Student: The target is a thioredoxin from Eubacteriales, with this sequence: MAIEKVNAQNFEEKVINNSGLTVVDFFATWCGPCKMLAPILDETAADHPDVTFCKVDIDEEMSLATQYQIMSVPTLLFIKNGEVVKKSIGLISQDDLEDFIAACN

The binder is a nanobody, numbered sequentially along its chain, and it starts as: EVQLLESGGGLVQPGGSLRLSCAASGFTFSDYNMYWVRQAPGKGPEWVSTIDSSGGTTYYADSVKGRFTISRDNSKNTLYLQMNSLRAEDTAVYYCAKIEETPYSAYADYRGQGTLVTVSS

Here is the predicted structure of the unmutated complex.
Amino acid sequence: MAIEKVNAQNFEEKVINNSGLTVVDFFATWCGPCKMLAPILDETAADHPDVTFCKVDIDEEMSLATQYQIMSVPTLLFIKNGEVVKKSIGLISQDDLEDFIAACN
Amino acid sequence: EVQLLESGGGLVQPGGSLRLSCAASGFTFSDYNMYWVRQAPGKGPEWVSTIDSSGGTTYYADSVKGRFTISRDNSKNTLYLQMNSLRAEDTAVYYCAKIEETPYSAYADYRGQGTLVTVSS
């Protein structure tokens, strides 16, 4: 199942109002490291049905990127109960992503 | 010292055309992907277009597709934005940026003061 792309208009409903852990991938289509992270996120999402994964194109959604102070891509935000509980900057391994999810649940 | 100097802005009527330039110095221009962003008065920045280092791959915001064309001349260290069929909503200060990329992350590096485009009848 592909990770859903969200926008400024539905971010509150899809992410902030979500009762569980949400992992948000801020990416850009021109970003090489973002393309390398995408399959890692897809595989991890399949293994964690209790965790919501979504993505935000920073070029299409510059207002969200500014709001969350996204200075570089890829950046992962781990959001629980409407609050950012972890921010991970840059390409990471699947092992690191699993560790971060475990620490946030 | 990395420098980016935007020029070519001005006052133009709706439906008109302008060509923006971004003169680059202080780095190997042909090694870097380049980026146009704009900022309308009182609003946040809006991505416009990206071009890869060779000029072979281009990307556009939906709001400008079919009207704007990004290009570059690596022999002149210059990035261009050809803007056609201009609308009032295109009024903004336009900035170029050098895209910094490592194996792990990427970001846009802005250095210039921008060039003002005003579309008004």
């Amino acid at each position: 199942m592909a990770i859903e792309k969200v926008n400024a208009q539905n971010f509150e409903e899809k992410v902030i109002n979500n009762s569980g852990l949400t992992v948000v991938d801020f990416f850009a289509t021109w970003c090489g490291p973002c393309k390398m992270l995408a399959p890692i996120l897809d595989e991890t999402a399949a293994d964690h049905p209790d965790v919501t994964f979504c993505k935000v194109d920073i070029d299409e959604e510059m207002s969200l990127a500014t709001q969350y102070q996204i200075m570089s891509v890829p950046t992962l935000l781990f959001i629980k109960n409407g609050e950012v509980v972890k921010k991970s900057i840059g390409l990471i391994s699947q092992d690191d992503l699993e560790d971060f999810i475990a620490a946030c649940n | 010292e990395v420098q980016l100097l935007e020029s070519g802005g001005g006052l133009v009527q709706p439906g008109g055309s302008l060509r923006l330039s971004c003169a680059a110095s202080g780095f190997t221009f042909s090694d870097y992907n380049m980026y146009w962003v704009r900022q309308a008065p009182g609003k946040g920045p809006e991505w416009v277009s990206t071009i890869d280092s060779s000029g072979g791959t281009t990307y556009y915001a939906d709001s400008v597709k079919g009207r704007f064309t990004i290009s570059r001349d690596n022999s002149k260290n210059t990035l261009y934005l050809q803007m056609n069929s201009l609308r009032a909503e295109d009024t903004a200060v336009y900035y170029c940026a050098k895209i910094e990329e490592t194996p792990y992350s990427a970001y846009a590096d802005y250095r210039g003061q921008g060039t003002l485009v005003t579309v008004s009848s």

Where do they meet?

Tutor: The interfaces here are generated by a model, and every effect on binding is computed from them, not measured. The site takes in the target's loop residues Trp30, Cys31, Asp59, Met71 to Pro74, Gly90 and Leu91, with Gly32, Pro33 and Met62 in helices and Ile89 in a strand.

The nanobody's Tyr35, Thr50, Tyr59, Ile99 and Ala106 gather around the target's Trp30, while its framework residues Val37, Pro45 and Trp47 lie against Met62. Its CDR3 loop makes backbone hydrogen bonds with the target's Val73 and Leu91. This design is the current lead until a mutant improves on it.

Student: What does S105G do in CDR3?

Tutor: It is predicted to weaken binding greatly. The binder's Ser105 only brushes the target's Pro33, Ser72, Val73, Pro74 and Gly90, yet the glycine mutant has no reliable binding pose. Such light contacts hardly explain the loss. Glycine may loosen the loop between two residues that bond to the target's backbone.

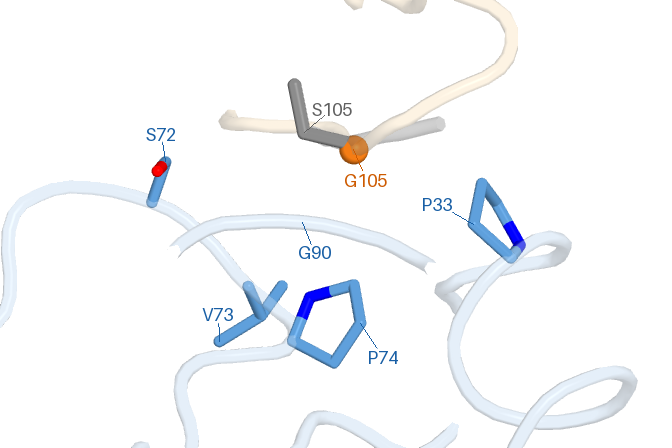
S105G near the target's Pro33, Ser72, Val73, Pro74 and Gly90, with the old side chain gray, the new residue orange and target residues blue. Dashes in these pictures mark polar contacts in a single prediction; the text follows the consensus of the predictions, so the two can differ.

Student: And Y107V, further along that loop?

Tutor: A large loss of binding is predicted. The binder's Tyr107 rests against the target's Ser72, and with valine the complex cannot be placed with confidence. A short, branched side chain probably cannot cover the surface that a flat ring does.

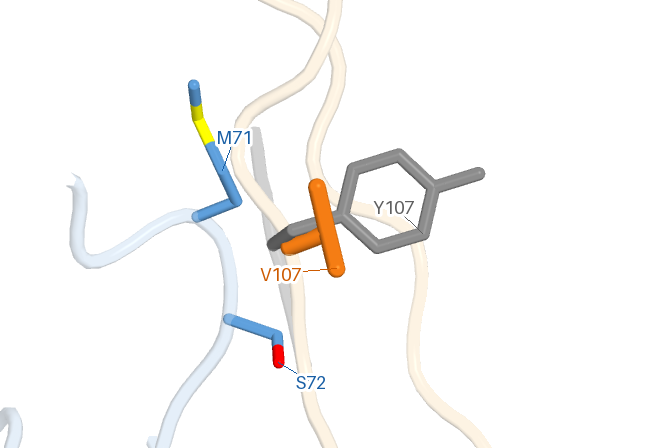
Y107V beside the target's Met71 and Ser72.

Student: How does E101V fare in CDR3?

Tutor: This mutation is predicted to weaken binding. The binder's Glu101 hydrogen-bonds to the backbone of the target's Gly32 and leans on Pro33. Valine's side chain cannot accept a hydrogen bond and only grazes Pro33, so lost reach and polarity are the likely costs.

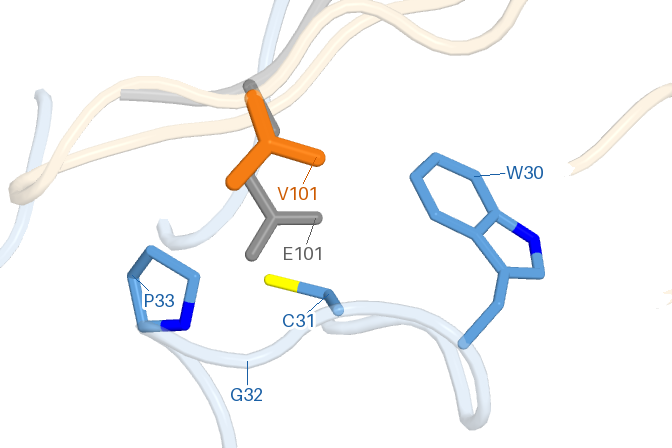
E101V with the target's Trp30, Cys31, Gly32 and Pro33.

Student: What about Y35R, in CDR1?

Tutor: Binding is predicted to weaken. The binder's Tyr35 lies against the target's Trp30, Asp59 and Met62, and hydrogen-bonds to Asp59. Arginine forms a salt bridge with Asp59, but the ring's packing disappears, as does the contact of the binder's Val37 with Met62. The charge pair apparently does not repay those losses.

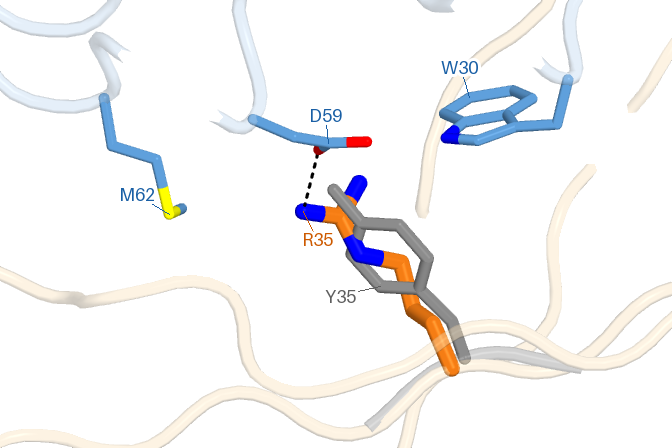
Y35R among the target's Trp30, Asp59 and Met62.

Student: What happens with Y107L?

Tutor: Leucine is predicted to weaken binding sharply. Where tyrosine meets the target's Ser72, this mutant gives no dependable arrangement. Leucine is longer than valine and still hydrophobic, which suggests that the position needs the breadth of a ring as well as a nonpolar surface.

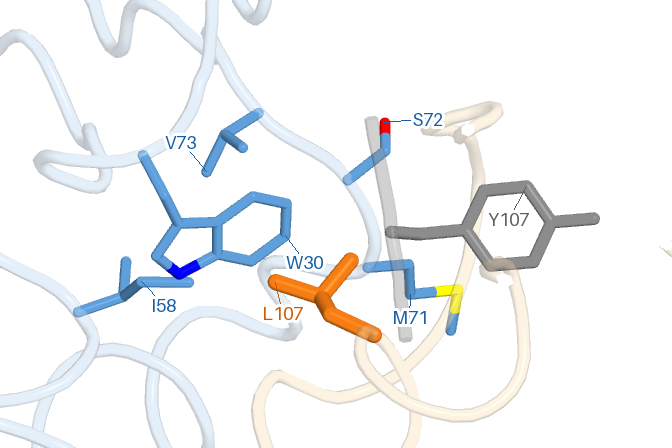
Y107L with the target's Trp30, Ile58, Met71, Ser72 and Val73.

Student: And A106K, next door?

Tutor: The prediction is much weaker binding. The binder's Ala106 nestles against the target's Trp30 while its backbone bonds to that of Val73. The lysine mutant finds no convincing pose, plausibly because a long, charged side chain cannot fit where the two backbones come so close.

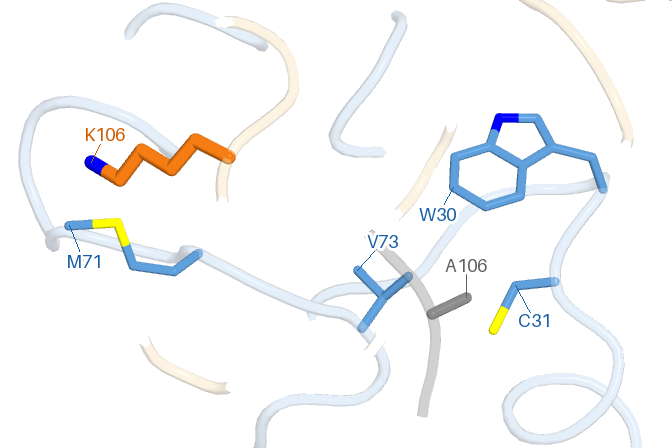
A106K laid onto the current lead's pose, with the target's Trp30, Cys31, Met71 and Val73.

Student: What does Y35E do?

Tutor: It is predicted to weaken binding severely. No trustworthy complex emerges, so the reason is an inference: glutamate removes the ring that meets the target's Trp30 and Met62, and would put a negative charge beside Asp59. Repulsion could explain why it fares worse than arginine.

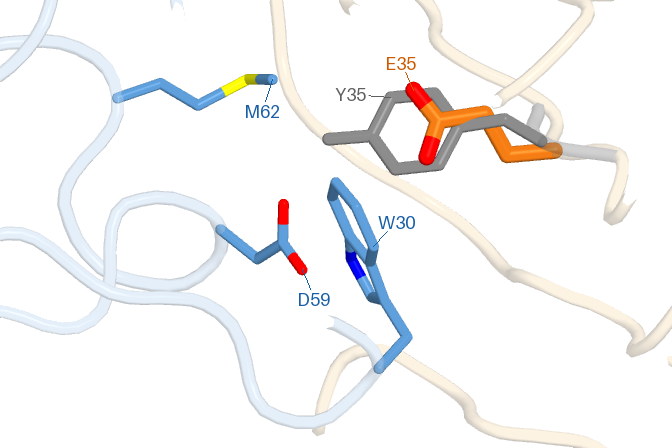
Y35E laid onto the current lead's pose, with the target's Trp30, Asp59 and Met62.

Student: How about P103V in CDR3?

Tutor: Predicted binding falls steeply. The binder's Pro103 only skims the target's Pro33 and Leu91, yet valine leaves the pose uncertain. The contacts do not account for this, though a change in the loop's shape might.

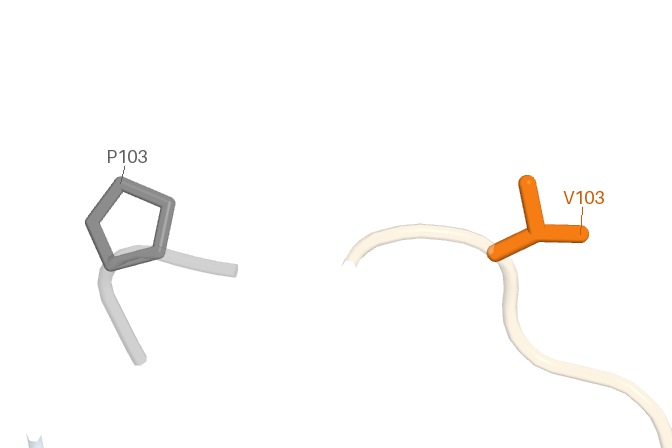
A close-up of the binder's P103V mutation.

Student: And I99N, near the start of that loop?

Tutor: That is predicted to weaken binding greatly. The binder's Ile99 is part of the nonpolar lining around the target's Trp30, and the mutant has no reliable placement. Asparagine's polar amide is probably a poor substitute for hydrocarbon against the indole ring.

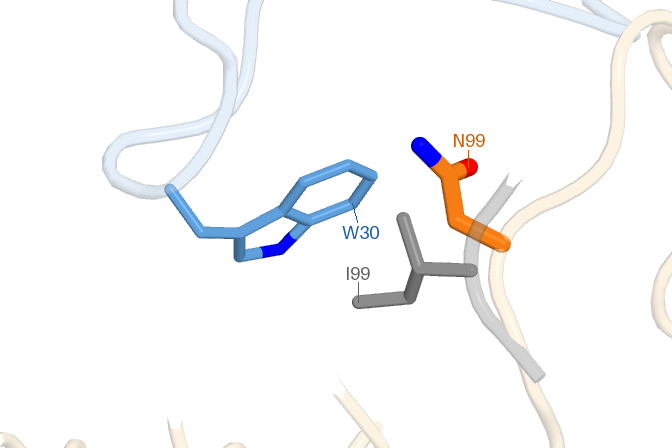
I99N laid onto the current lead's pose, beside the target's Trp30.

Student: What does Y59S do in CDR2?

Tutor: It is predicted to strengthen binding, and this mutant becomes the current lead. The binder's Tyr59 touches the target's Trp30, whereas serine makes no lasting contact. Elsewhere, the binder's Ala106 gains packing against the target's Cys31. Removing the bulky ring may let CDR3 settle closer, so the benefit seems indirect.

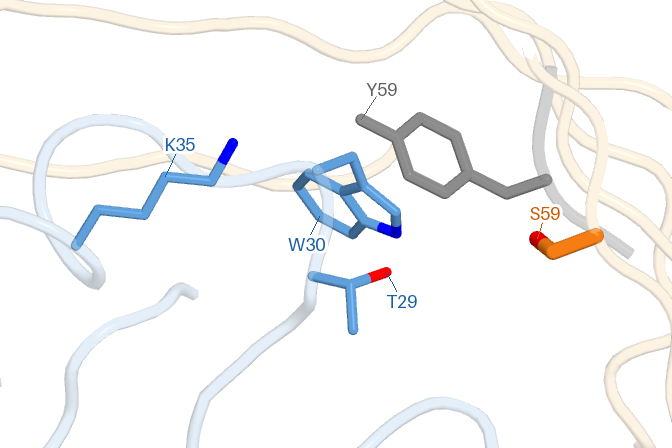
Y59S with the target's Thr29, Trp30 and Lys35.

Student: With Y59S carried forward, what does A108S do?

Tutor: It is predicted to weaken binding by a wide margin. Ala108, in the binder's CDR3, makes only glancing contact with the target's Trp30, yet serine leaves no well-defined complex. That contact says little about why. Perhaps the added hydroxyl disturbs the loop's own packing.

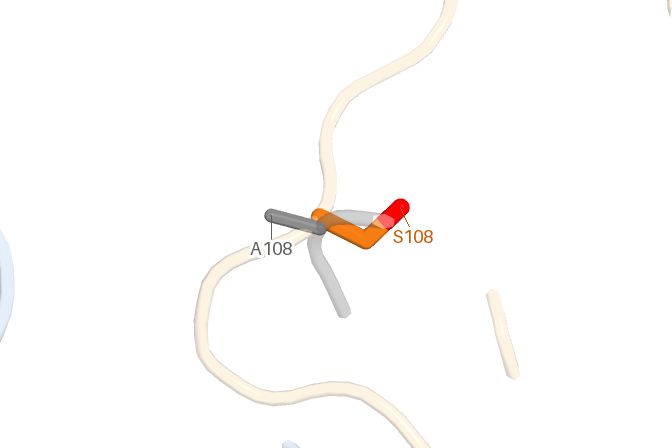
A close-up of the binder's A108S mutation.

Student: What about Y107V on this new background?

Tutor: Once again, much weaker binding is predicted. Tyr107 still lies on the target's Ser72 in the current lead, and valine again yields no credible pose. The apparent need for a broad side chain holds with either residue at binder position 59.

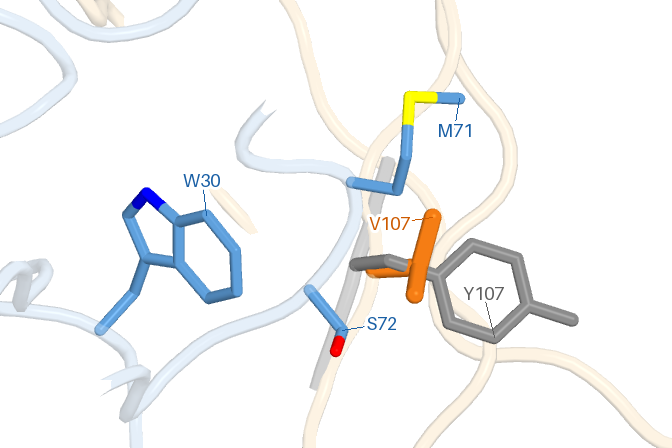
Y107V with the target's Trp30, Met71 and Ser72.

Student: And P103M?

Tutor: Predicted binding is essentially unchanged, so the current lead keeps proline. Methionine brushes the target's Pro33 and Leu91 just as lightly. Proline's rigid ring is therefore not indispensable here. Valine's branching next to the backbone may have been its problem, although that mutant also lacks Y59S, which clouds the comparison.

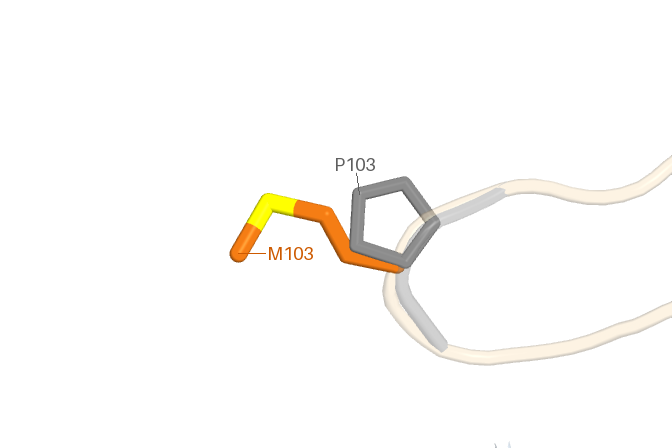
A close-up of the binder's P103M mutation.

Student: How does A106M fare?

Tutor: Methionine here is predicted to weaken binding drastically. In the current lead, Ala106 fits against the target's Trp30 and Cys31 and keeps its backbone bond to Val73. The mutant cannot be placed reliably. Since methionine is uncharged, size looks like the problem it shares with lysine.

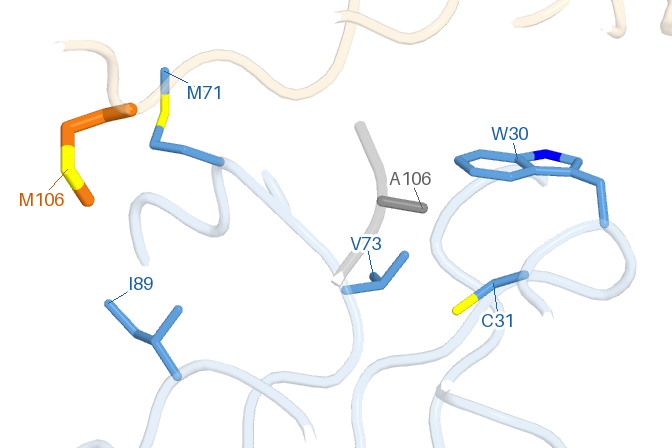
A106M laid onto the current lead's pose, with the target's Trp30, Cys31, Met71, Val73 and Ile89.

Student: What about A106I?

Tutor: A large drop in binding is predicted here too. Alanine's close fit against the target's Trp30 and Cys31 gives way to an uncertain pose. Isoleucine is bulky right beside the backbone and may push the loop away from Val73, consistent with a space that takes little more than a methyl group.

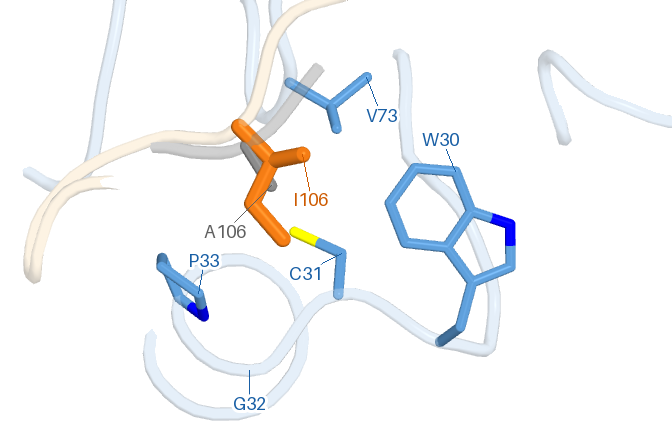
A106I with the target's Trp30, Cys31, Gly32, Pro33 and Val73.

Student: And Y107W?

Tutor: Tryptophan is predicted to strengthen binding, making this mutant the current lead. Like tyrosine, the binder's Trp107 lies against the target's Ser72, so no new partner explains the gain. Its larger ring may cover that stretch of loop more fully, which would also fit the losses with valine and leucine.

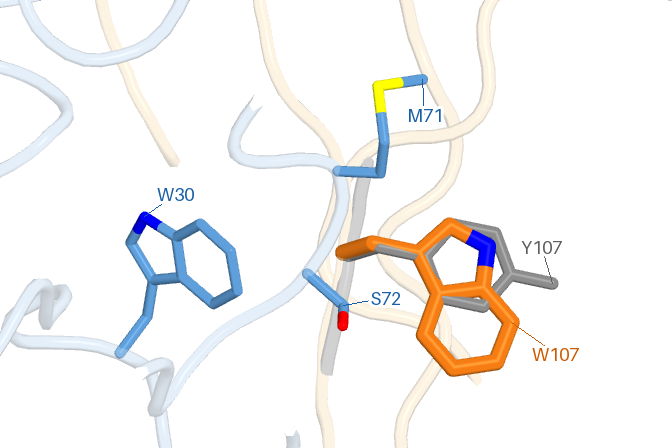
Y107W with the target's Trp30, Met71 and Ser72.

Student: Which design comes out best overall?

Tutor: The one carrying Y59S and Y107W. It is predicted to bind far more strongly than the starting nanobody, and its interface is modelled with confidence. Its sequence is: EVQLLESGGGLVQPGGSLRLSCAASGFTFSDYNMYWVRQAPGKGPEWVSTIDSSGGTTSYADSVKGRFTISRDNSKNTLYLQMNSLRAEDTAVYYCAKIEETPYSAWADYRGQGTLVTVSS

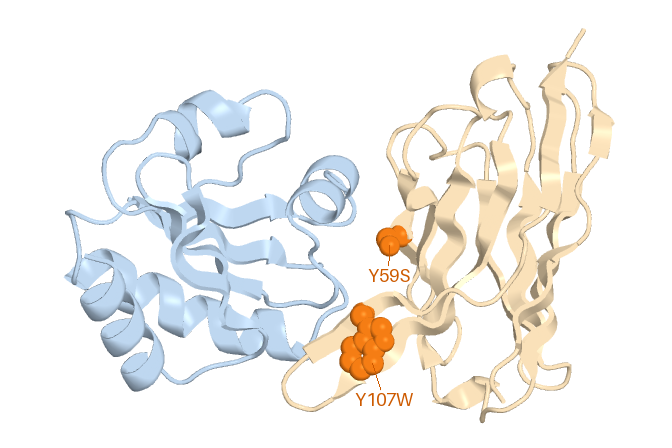
The whole final complex, with the target pale blue, the binder pale orange and the side chains that differ from the start as orange spheres.

Student: So what does this target want from a binder?

Tutor: The predictions favor a largely nonpolar cradle for the target's Trp30, built from the binder's Tyr35, Thr50, Ile99 and Ala106. Tyr35 supplies both a ring and a hydrogen bond to the target's Asp59, and it joins the binder's Val37 and Trp47 against Met62. Not every contact with Trp30 appears to help, since serine is preferred to tyrosine at binder position 59.

They also favor a CDR3 that lies close enough for Tyr104 and Ala106 to bond, backbone to backbone, with the target's Leu91 and Val73. Within that loop, the preferred choices are a small alanine at 106, a broad aromatic ring at 107, with tryptophan the best of those tried, and glutamate over valine at 101. In the final model, Glu101 still meets the target's Pro33, though its hydrogen bond to Gly32 no longer appears.

The changes they disfavor in the binder are a charge at 35, a polar amide at 99, bulk at 106 and an aliphatic side chain at 107. Valine at 103, glycine at 105 and serine at 108 also carry large predicted costs, so even loop residues that scarcely reach the target deserve care.